The target is a phage regulatory protein from Methylovorus glucosotrophus.

Target sequence: MFRMDKHQKNVVDQVISLIEGGRPALAAALDISEQAIHKWVKSGRIPTERVRDVEELINFQITRYEMRPDIYGTQPENKAA

Starting antibody Fv, with each chain numbered sequentially: VH: QVQLVQSGAEMKKPGASVKVSCKASGYTFILSIIHWVRQAPGQGLEWMGWIILDADKTNYAQKFQDWVTMTRDTSINTAYMELRLRSDDTAVYYCARFTSGTTPDFLDDWGQGTLVTVSS VL: DIQMTQSPSFLSASVGDRVTITCRASQGIDSYLAWYQQKPGKAPKLLIYAASSLQRGVPSRFGGSGSGTEFTLTISSLQPEDFATYYCQQSFTSPWTFGPGTKVEIK

Predicted complex (target, then binder):
């Protein structure tokens, strides 16, 4: 299960748990430091400029609307294609 | 489940190279990473570096920067660690990764280890 | 690089004893600390992750605590299968580094 007694599992933790290589791999994929990812963990927030890249890296298993609802609002209604 | 399965023991002389393989089974990867850790006889664990399998990116400990090369063959889910050997490189070499759904910053799956003996 | 130290290097204990092992990082690592158990001839086994979280399948007699620079592994009632070497390891920043180990032997 999760590290429930350490801190609540925020969306950043959820994203990282989908990446087999974890924080080091995410940092390398985004060409940023592991410490930058740690700051996201502490804040529970993925920076706006990184949301689309992260969403794509995890094959949209967590969407921009889940990562930053404050920026993107409610996910648009699924349209009939 | 597992597992990382490593190639067999090697005996080498100083100046030779060794290439240890680490085959991963049964998974689909989002940015899978293999760490390499060694342990000299009677000594502790020493982190050597990692490779991201699907991005072919590496990060080496400074001590090994000019001596180690980590590669991969994604078609057979295998990582390799190649080391140009010095006389003090006798050790068991482990590959390791994260596979559980908990926290991926910690190594919960380890290969069985590969003994590399360097004799002069 | 972040240096990790452990104390004691060696301890002798009886079945049923409470055992405490400490680990210190040379700089703050938040809670990016793991504890591993290793038996002779075997690969290390993860016991505790994120300083205090018990890995699945690990007996509840194992516990971890600490944050920042000082960390503790506790075995509340030592069992015969717990005689091993224990390593702490930081994963805050590359290069990842291990403590030198604590060998726990039967008295």
């Amino acid at each position: 299960m999760f590290r429930m007694d350490k801190h609540q599992k925020n969306v950043v933790d959820q994203v990282i748990s989908l990446i087999e290589g974890g924080r080091p791999a995410l940092a390398a994929a985004l060409d940023i430091s592991e410490q930058a990812i740690h700051k996201w963990v502490k804040s529970g927030r993925i920076p706006t400029e990184r949301v689309r890249d992260v969403e794509e890296l995890i094959n949209f298993q967590i969407t921009r609307y889940e990562m930053r609802p404050d920026i993107y609002g409610t996910q648009p209604e699924n349209k009939a294609a | 489940q597992v597992q990382l399965v490593q190639s067999g023991a090697e005996m080498k002389k100083p100046g030779a190279s060794v290439k240890v393989s680490c085959k991963a089974s049964g998974y689909t990867f989002i940015l899978s990473i293999i760490h390499w850790v060694r342990q000299a006889p009677g000594q502790g664990l020493e982190w050597m570096g990692w490779i991201i399998l699907d991005a072919d990116k590496t990060n080496y400990a400074q001590k090994f920067q000019d001596w180690v090369t980590m590669t991969r063959d994604t078609s057979i889910n295998t990582a390799y660690m190649e080391l140009r050997l010095r006389s003090d490189d006798t050790a068991v070499y482990y590959c390791a990764r994260f596979t559980s759904g908990t926290t991926p910053d910690f190594l919960d799956d380890w290969g069985q280890g590969t003994l590399v003996t360097v004799s002069s | 690089d972040i240096q990790m130290t452990q104390s004691p290097s060696f301890l002798s204990a009886s079945v049923g004893d409470r055992v405490t092992i400490t680990c210190r990082a040379s700089q703050g690592i938040d809670s990016y600390l793991a504890w591993y158990q290793q038996k002779p001839g075997k690969a290390p086994k993860l016991l505790i992750y994120a300083a205090s979280s018990l890995q699945r399948g690990v007996p509840s007699r194992f516990g971890g605590s600490g944050s920042g620079t000082e960390f503790t592994l506790t075995i509340s009632s030592l069992q015969p299968e717990d005689f091993a070497t224990y390593y702490c390891q930081q994963s805050f920043t590359s290069p990842w580094t291990f403590g030198p180990g604590t060998k726990v032997e039967i008295k």

Every structure here is a prediction, and every statement about binding is drawn from those models rather than from measurement.

The first candidate makes two VH changes, L31V and K57Y. VH Leu31 rests against the target's Ile19, Ala25 and Ala29 and shares a backbone hydrogen bond with Gly21, while VH Lys57 lies on Ala28 and bonds to its backbone. (Residues without a VH or VL label are the target's.) The candidate is far inferior by the score to its parent, the best design so far. No reliable binding mode emerges. Valine may be too short for the hydrophobic patch, or tyrosine a poor substitute for the flexible lysine.

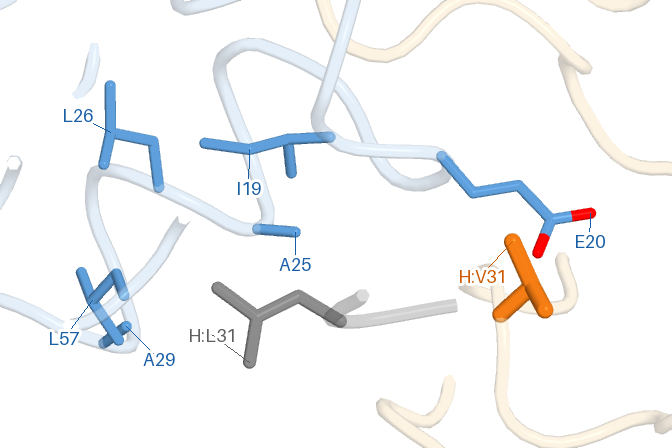
VH L31V, overlaid on the parent's pose, near Ile19, Ala25 and Ala29, with the old side chain gray, the new one orange and target residues blue. In every panel, a dashed line is a polar contact in that particular model; some don't hold up in repeat predictions, and the text doesn't count them.

The next candidate pairs VH Y27H with VL F92V. VH Tyr27 only grazes Glu20, whereas VL Phe92 lies against Gln35 and His38 and bonds to Arg23 through its backbone. The pair is computed to be unfavorable, and the model cannot place the antibody with confidence. Losing the phenyl ring's broad contact is a plausible cause, though either change could be responsible.

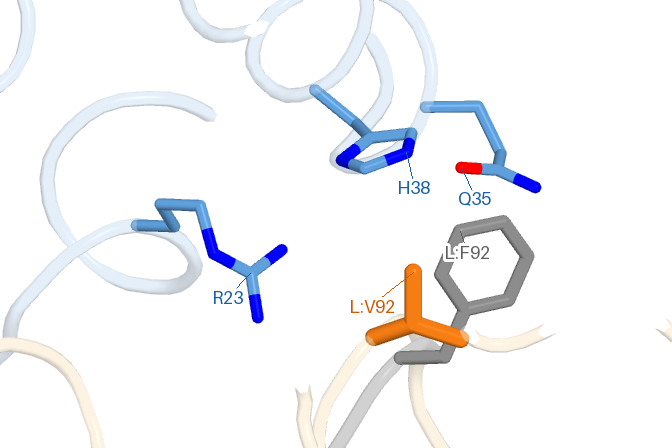
VL F92V with Arg23, Gln35 and His38.

VL S52Y alters a CDR-L2 serine that has no consistent contact with the target. Predicted binding is essentially unchanged, and the parent stays. The tyrosine reaches Met4, but this peripheral contact seems to add little.

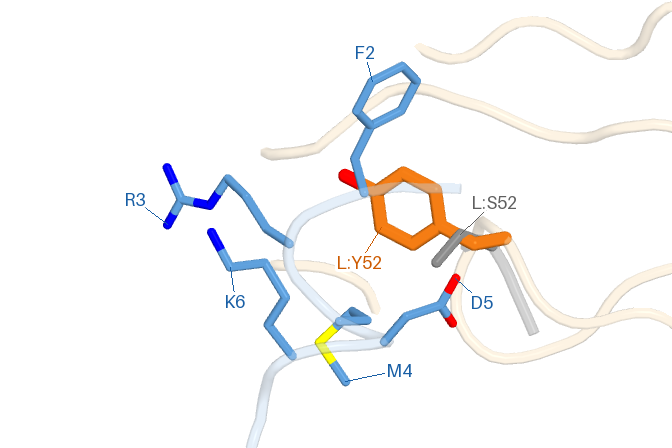
VL S52Y with the target segment from Phe2 to Lys6.

VH F98L comes together with VL Y49T. VH Phe98, in CDR-H3, brushes Glu20, and the framework residue VL Tyr49 lies against Arg3. This combination is predicted to weaken binding greatly. There is no trustworthy complex to inspect. Both changes remove an aromatic ring, which may have supported the binding loops as well as touching the target.

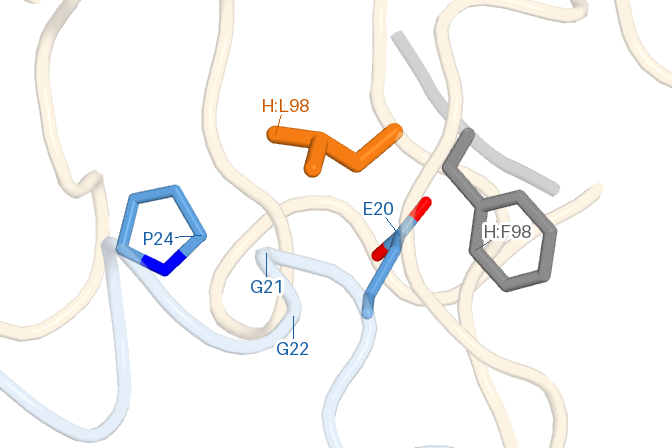
VH F98L, overlaid on the parent's pose, near Glu20, Gly21, Gly22 and Pro24.

In VH, S32I and R97K replace two partners of Glu20: a serine that hydrogen-bonds to it and an arginine that forms a salt bridge. The candidate scores about level with the parent and is not adopted. VH Ile32 still touches Glu20, VH Lys97 has no lasting contact, and VH Phe98 settles against Glu20, Gly21 and Gly22. That packing may offset the lost polar bonds.

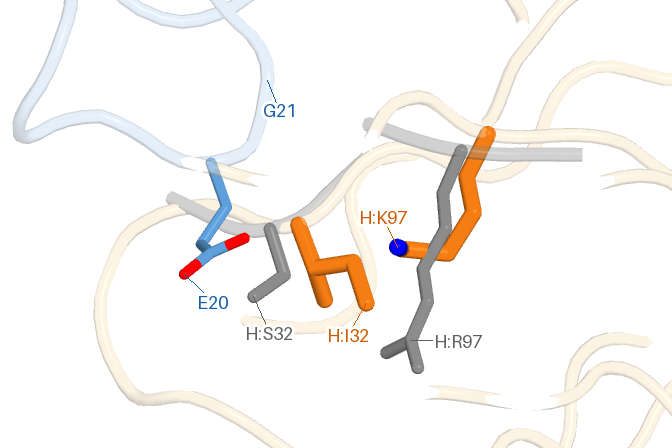
VH S32I and R97K with Glu20 and Gly21.

VL S53Y changes another CDR-L2 serine with no regular target partner. The effect is computed to be neutral, so the parent remains. The ring meets Lys6 and His7, but added contact at this edge again brings no evident benefit.

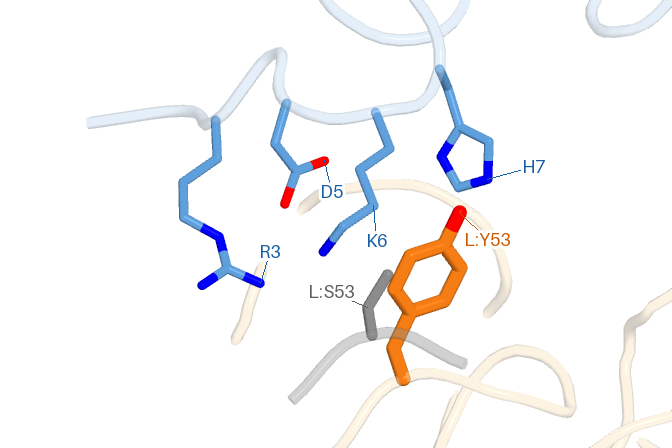
VL S53Y with Arg3, Asp5, Lys6 and His7.

The following candidate carries VH I33L and T103S. VH Ile33 contacts Gly21, and VH Thr103 contacts Arg3. It is superior by the score and becomes the parent. VH Leu33 covers Pro24 and Ala25 as well as Gly21, VH Ser103 has no stable contact, and VH Phe98 moves against Glu20. Leucine branches farther from the backbone and probably fits these small nonpolar residues better, although its contribution is not isolated.

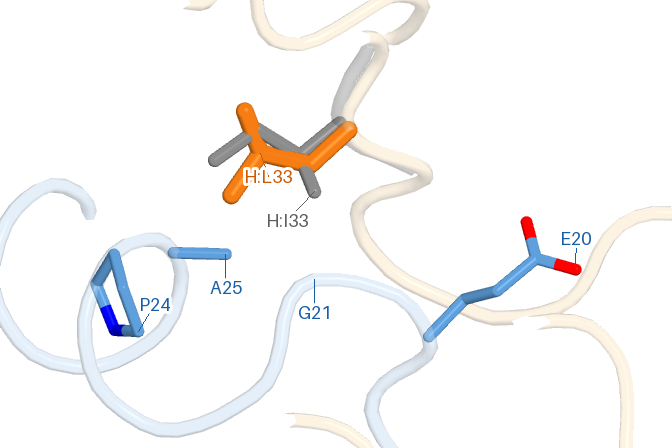
VH I33L with Glu20, Gly21, Pro24 and Ala25.

In CDR-L1, VL D30E and Y32F are tried together. VL Asp30 touches His38 and forms a salt bridge with Lys42, while VL Tyr32 both contacts and hydrogen-bonds to Arg23 and His38. The changes are computed to be strongly unfavorable. VL Glu30 keeps the salt bridge and bonds to His38, but VL Phe32 retains only its packing on Arg23. The missing hydroxyl and lost His38 contact make position 32 the likelier cause.

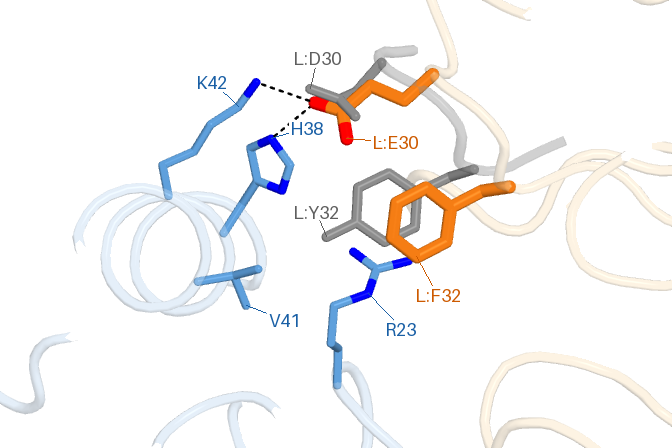
VL D30E and Y32F with Arg23, His38 and Lys42.

VH S32N and VL F92Y replace the serine bonded to Glu20 and the phenylalanine that touches His38 and bonds by its backbone to Arg23. Together they are predicted to weaken binding. VL Tyr92 keeps those contacts and adds Gln35, while VH Asn32 scarcely reaches Glu20. Asparagine may fit poorly, but the lost bond is an incomplete explanation, since the candidate with VH Ile32 lacks it too.

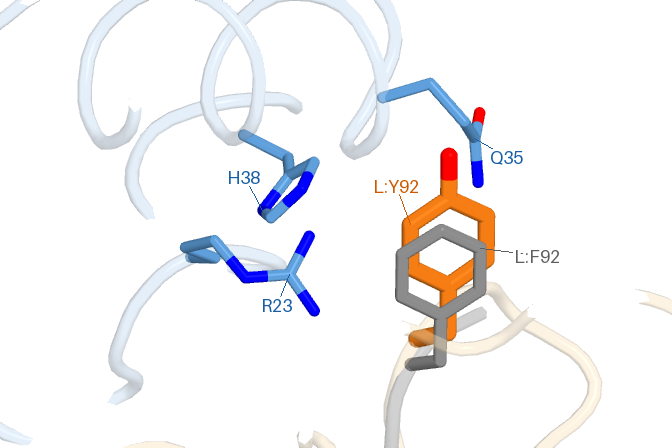
VL F92Y with Arg23, Gln35 and His38.

VH I52F and P104F introduce two rings. VH Ile52, in CDR-H2, sits on Ala25, and VH Pro104, in CDR-H3, on Ile16 and Gly22. The pair is predicted to strengthen binding, and both changes are carried forward. VH Phe52 spans Ala25 and Ala28, VH Phe104 turns to His7, and VH Ser103 gains a bond to Asp13, although the contact between VH Trp50 and Pro24 and the bond between VL Tyr32 and Arg23 are lost. Broader coverage of the alanines, a rearranged CDR-H3, or both may account for the gain.

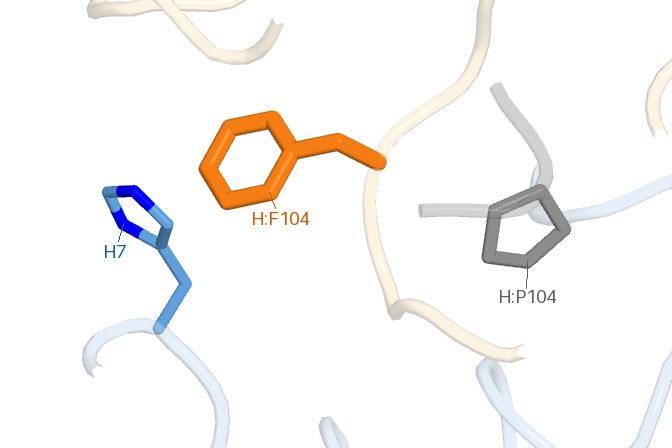
VH P104F with His7, the earlier binder overlaid on the new pose.

One candidate combines VH S32R, VH R97N and VL D30H. The old VH residues hold Glu20 by a hydrogen bond and a salt bridge, and VL Asp30 touches His38 and pairs with Lys42. By the score, it is inferior to the parent. VH Arg32 merely rests on Glu20, VH Asn97 hardly meets it, and VL His30 bonds to His38 but leaves Lys42. Giving up two salt bridges at once is a likely cost.

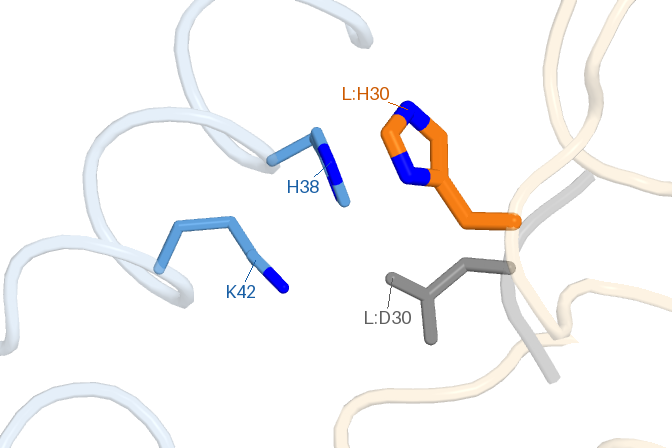
VL D30H with His38 and Lys42.

VL Y32W enlarges the ring that lies against Arg23 and His38 and bonds to the latter. Predicted binding weakens sharply. Tryptophan keeps only Arg23, and VL Ala50 and VL Ser53 lose their hold on His7. Like phenylalanine, it fails to engage His38, which suggests that this site needs tyrosine's particular shape and hydroxyl.

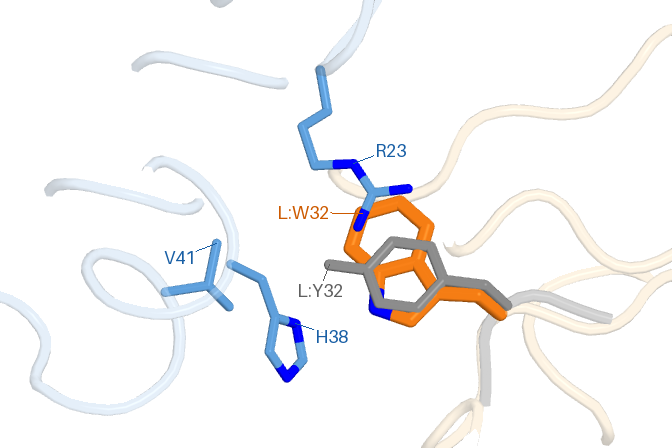
VL Y32W with Arg23, His38 and Val41.

VH F98R replaces the ring now lying on Glu20 and Gly22. The change is computed to be favorable and yields a new parent. The arginine hydrogen-bonds to the backbone of Ile19 and Glu20, just past the end of a helix, where exposed carbonyls should suit a positively charged donor. CDR-H3 also gains bonds to Ser17 and Asp5 and a salt bridge to Arg3, while losing contacts with Asp13, Ile16 and Arg23.

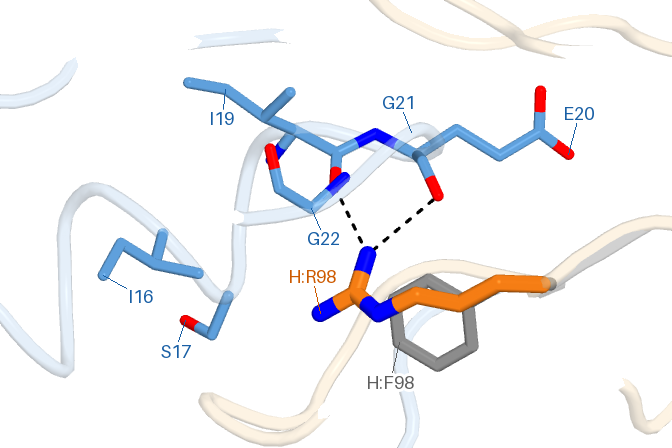
VH F98R with Ile19, Glu20 and Gly22.

VH F29S removes a CDR-H1 ring that contacts Glu20. The score shows no real difference, and the parent is kept. Serine barely reaches Glu20, and gains elsewhere, at Leu57, Ala29 and Asp13, may balance losses at Asp5, Arg3 and His38. The last is the VL Tyr32 hydrogen bond, so that bond alone may not explain the tyrosine's importance.

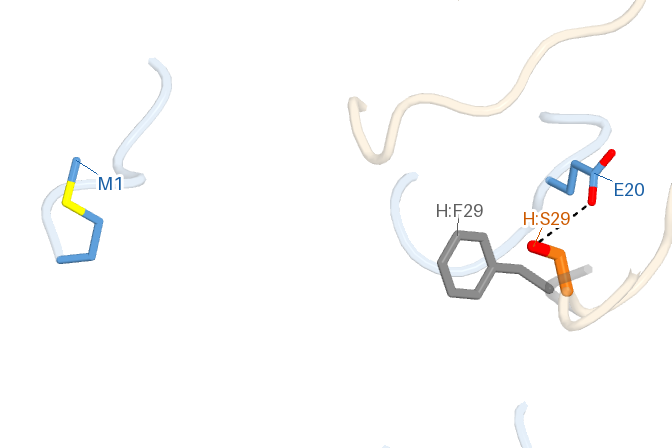
VH F29S with Met1 and Glu20.

VH A55R, VH T102S and VL T93I arrive together. VH Ala55 has no steady partner, VH Thr102 touches and bonds to Asp5, and VL Thr93 bonds to Gln35. This candidate is superior by the score and takes over as parent. VH Arg55 skims Ala29 and Leu57, VH Ser102 keeps its bond to Asp5 and adds a backbone bond to Ser17, and VL Ile93 rests on Gln35. VH Arg98 also reaches the Ile16 backbone, while VH Arg97 loses its salt bridge. A better-seated CDR-H3 is a reasonable explanation, but no single change can be credited.

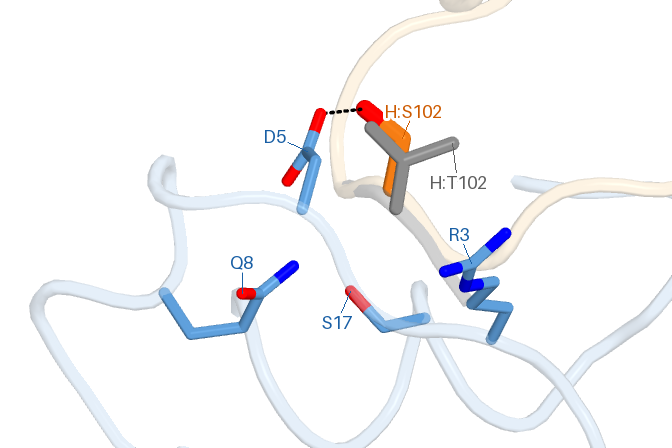
VH T102S with Arg3, Asp5, Gln8 and Ser17.

VH R98P, T99N and F104P all fall in CDR-H3. VH Arg98 bonds to the backbone of Ile16, Ile19 and Glu20, VH Thr99 grazes Phe2, and VH Phe104 contacts His7. The set is computed to be unfavorable. VH Pro98 touches only Gly21, VH Asn99 has no regular partner, and VH Pro104 makes only glancing contacts. VH Gly101 also loses its backbone bonds to Arg3 and Asp5. Proline cannot replace arginine's donors and probably reshapes the loop.

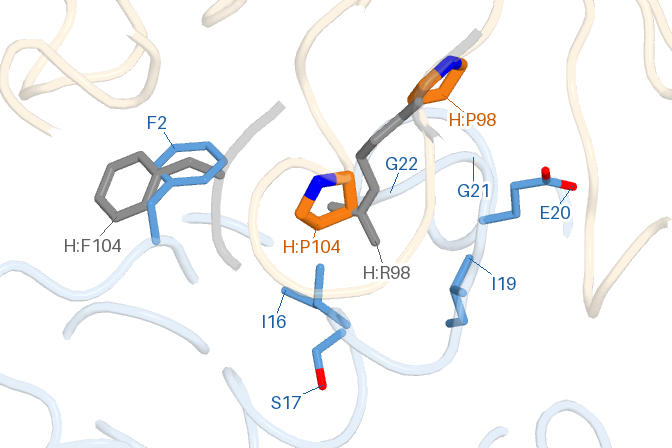
VH R98P and F104P with Ile16, Ser17 and Ile19 to Gly22.

VH R98W and S102Y replace that same arginine and the serine bonded to Asp5 and Ser17. The model predicts weaker binding. VH Trp98 only brushes Ile19, Glu20 and Gly22, VH Tyr102 touches Asp5 without bonding, and the VH Gly101 bonds disappear again. Bulky rings appear to substitute poorly for this hydrogen-bond network.

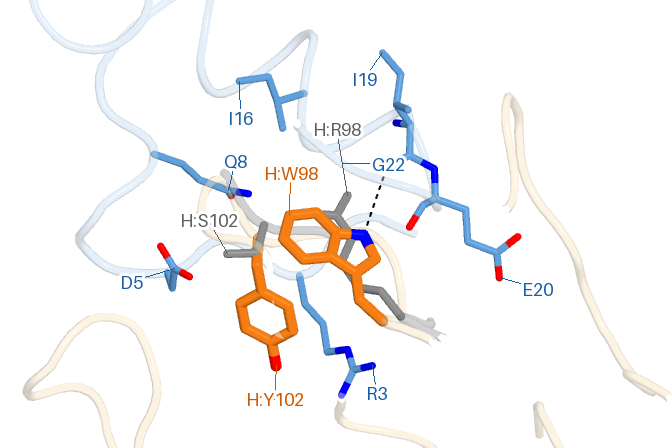
VH R98W and S102Y with Asp5, Ile19, Glu20 and Gly22.

VH L31I and L33K alter two CDR-H1 leucines. VH Leu31 contacts Ile19, Ala29 and Leu57 and bonds to the Gly21 backbone, and VH Leu33 covers Gly21, Pro24 and Ala25. The candidate is far inferior by the score, with no dependable pose. Lysine would put a charge on a nonpolar surface, and isoleucine, like valine earlier, branches close to the backbone. Either could disrupt the fit.

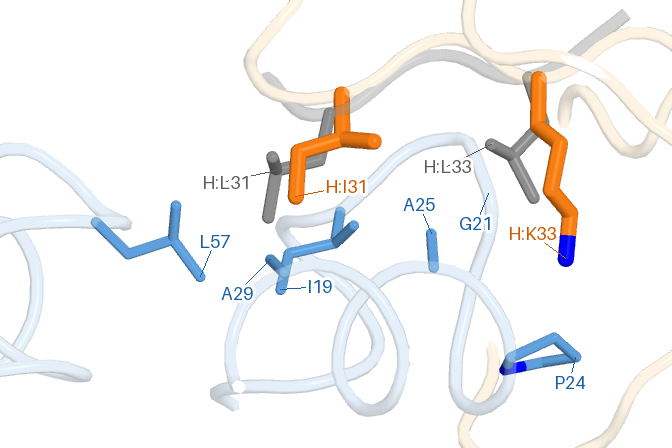
VH L31I and L33K with Ile19, Gly21, Pro24, Ala25, Ala29 and Leu57.

The best design overall carries VH I33L, I52F, A55R, F98R, T102S, T103S and P104F, plus VL T93I. It is far superior to the start by the score, and its interface is predicted with confidence.

Final sequence: VH: QVQLVQSGAEMKKPGASVKVSCKASGYTFILSLIHWVRQAPGQGLEWMGWIFLDRDKTNYAQKFQDWVTMTRDTSINTAYMELRLRSDDTAVYYCARRTSGSSFDFLDDWGQGTLVTVSS VL: DIQMTQSPSFLSASVGDRVTITCRASQGIDSYLAWYQQKPGKAPKLLIYAASSLQRGVPSRFGGSGSGTEFTLTISSLQPEDFATYYCQQSFISPWTFGPGTKVEIK

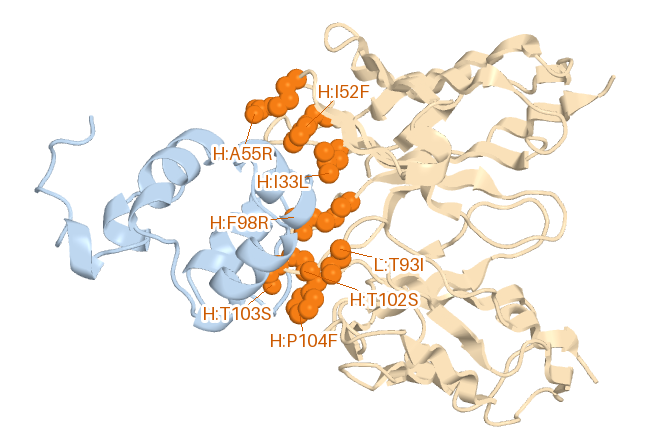
The whole final complex, with the target pale blue, the binder pale orange and side chains that differ from the start as orange spheres.

The predictions favor hydrophobic coverage of the target's Ile19, Gly21, Pro24, Ala25, Ala28, Ala29 and Leu57, supplied by leucines at VH 31 and 33 and phenylalanine at VH 52, with VH Lys57 bonding to the Ala28 backbone. They favor arginine at VH 98 to bond to the backbone of Ile16, Ile19 and Glu20, and small CDR-H3 residues at VH 101 to 103 to bond with Arg3, Asp5, Asp13 and Ser17. Around Arg23, His38 and Lys42, the preferred arrangement has tyrosine at VL 32, phenylalanine at VL 92 and an acid at VL 30, with VH Asp105 pairing with Arg23. The clearest single-change evidence supports VH Arg98 and VL Tyr32, while most other preferences rest on combined changes.

The models argue against other aromatics at VL 32 and, less directly, against valine or isoleucine at VH 31, lysine at VH 33, proline or tryptophan at VH 98, and shrinking VL Tyr49 or VL Phe92. Tyrosines at VL 52 and 53 add contact without any predicted gain in binding.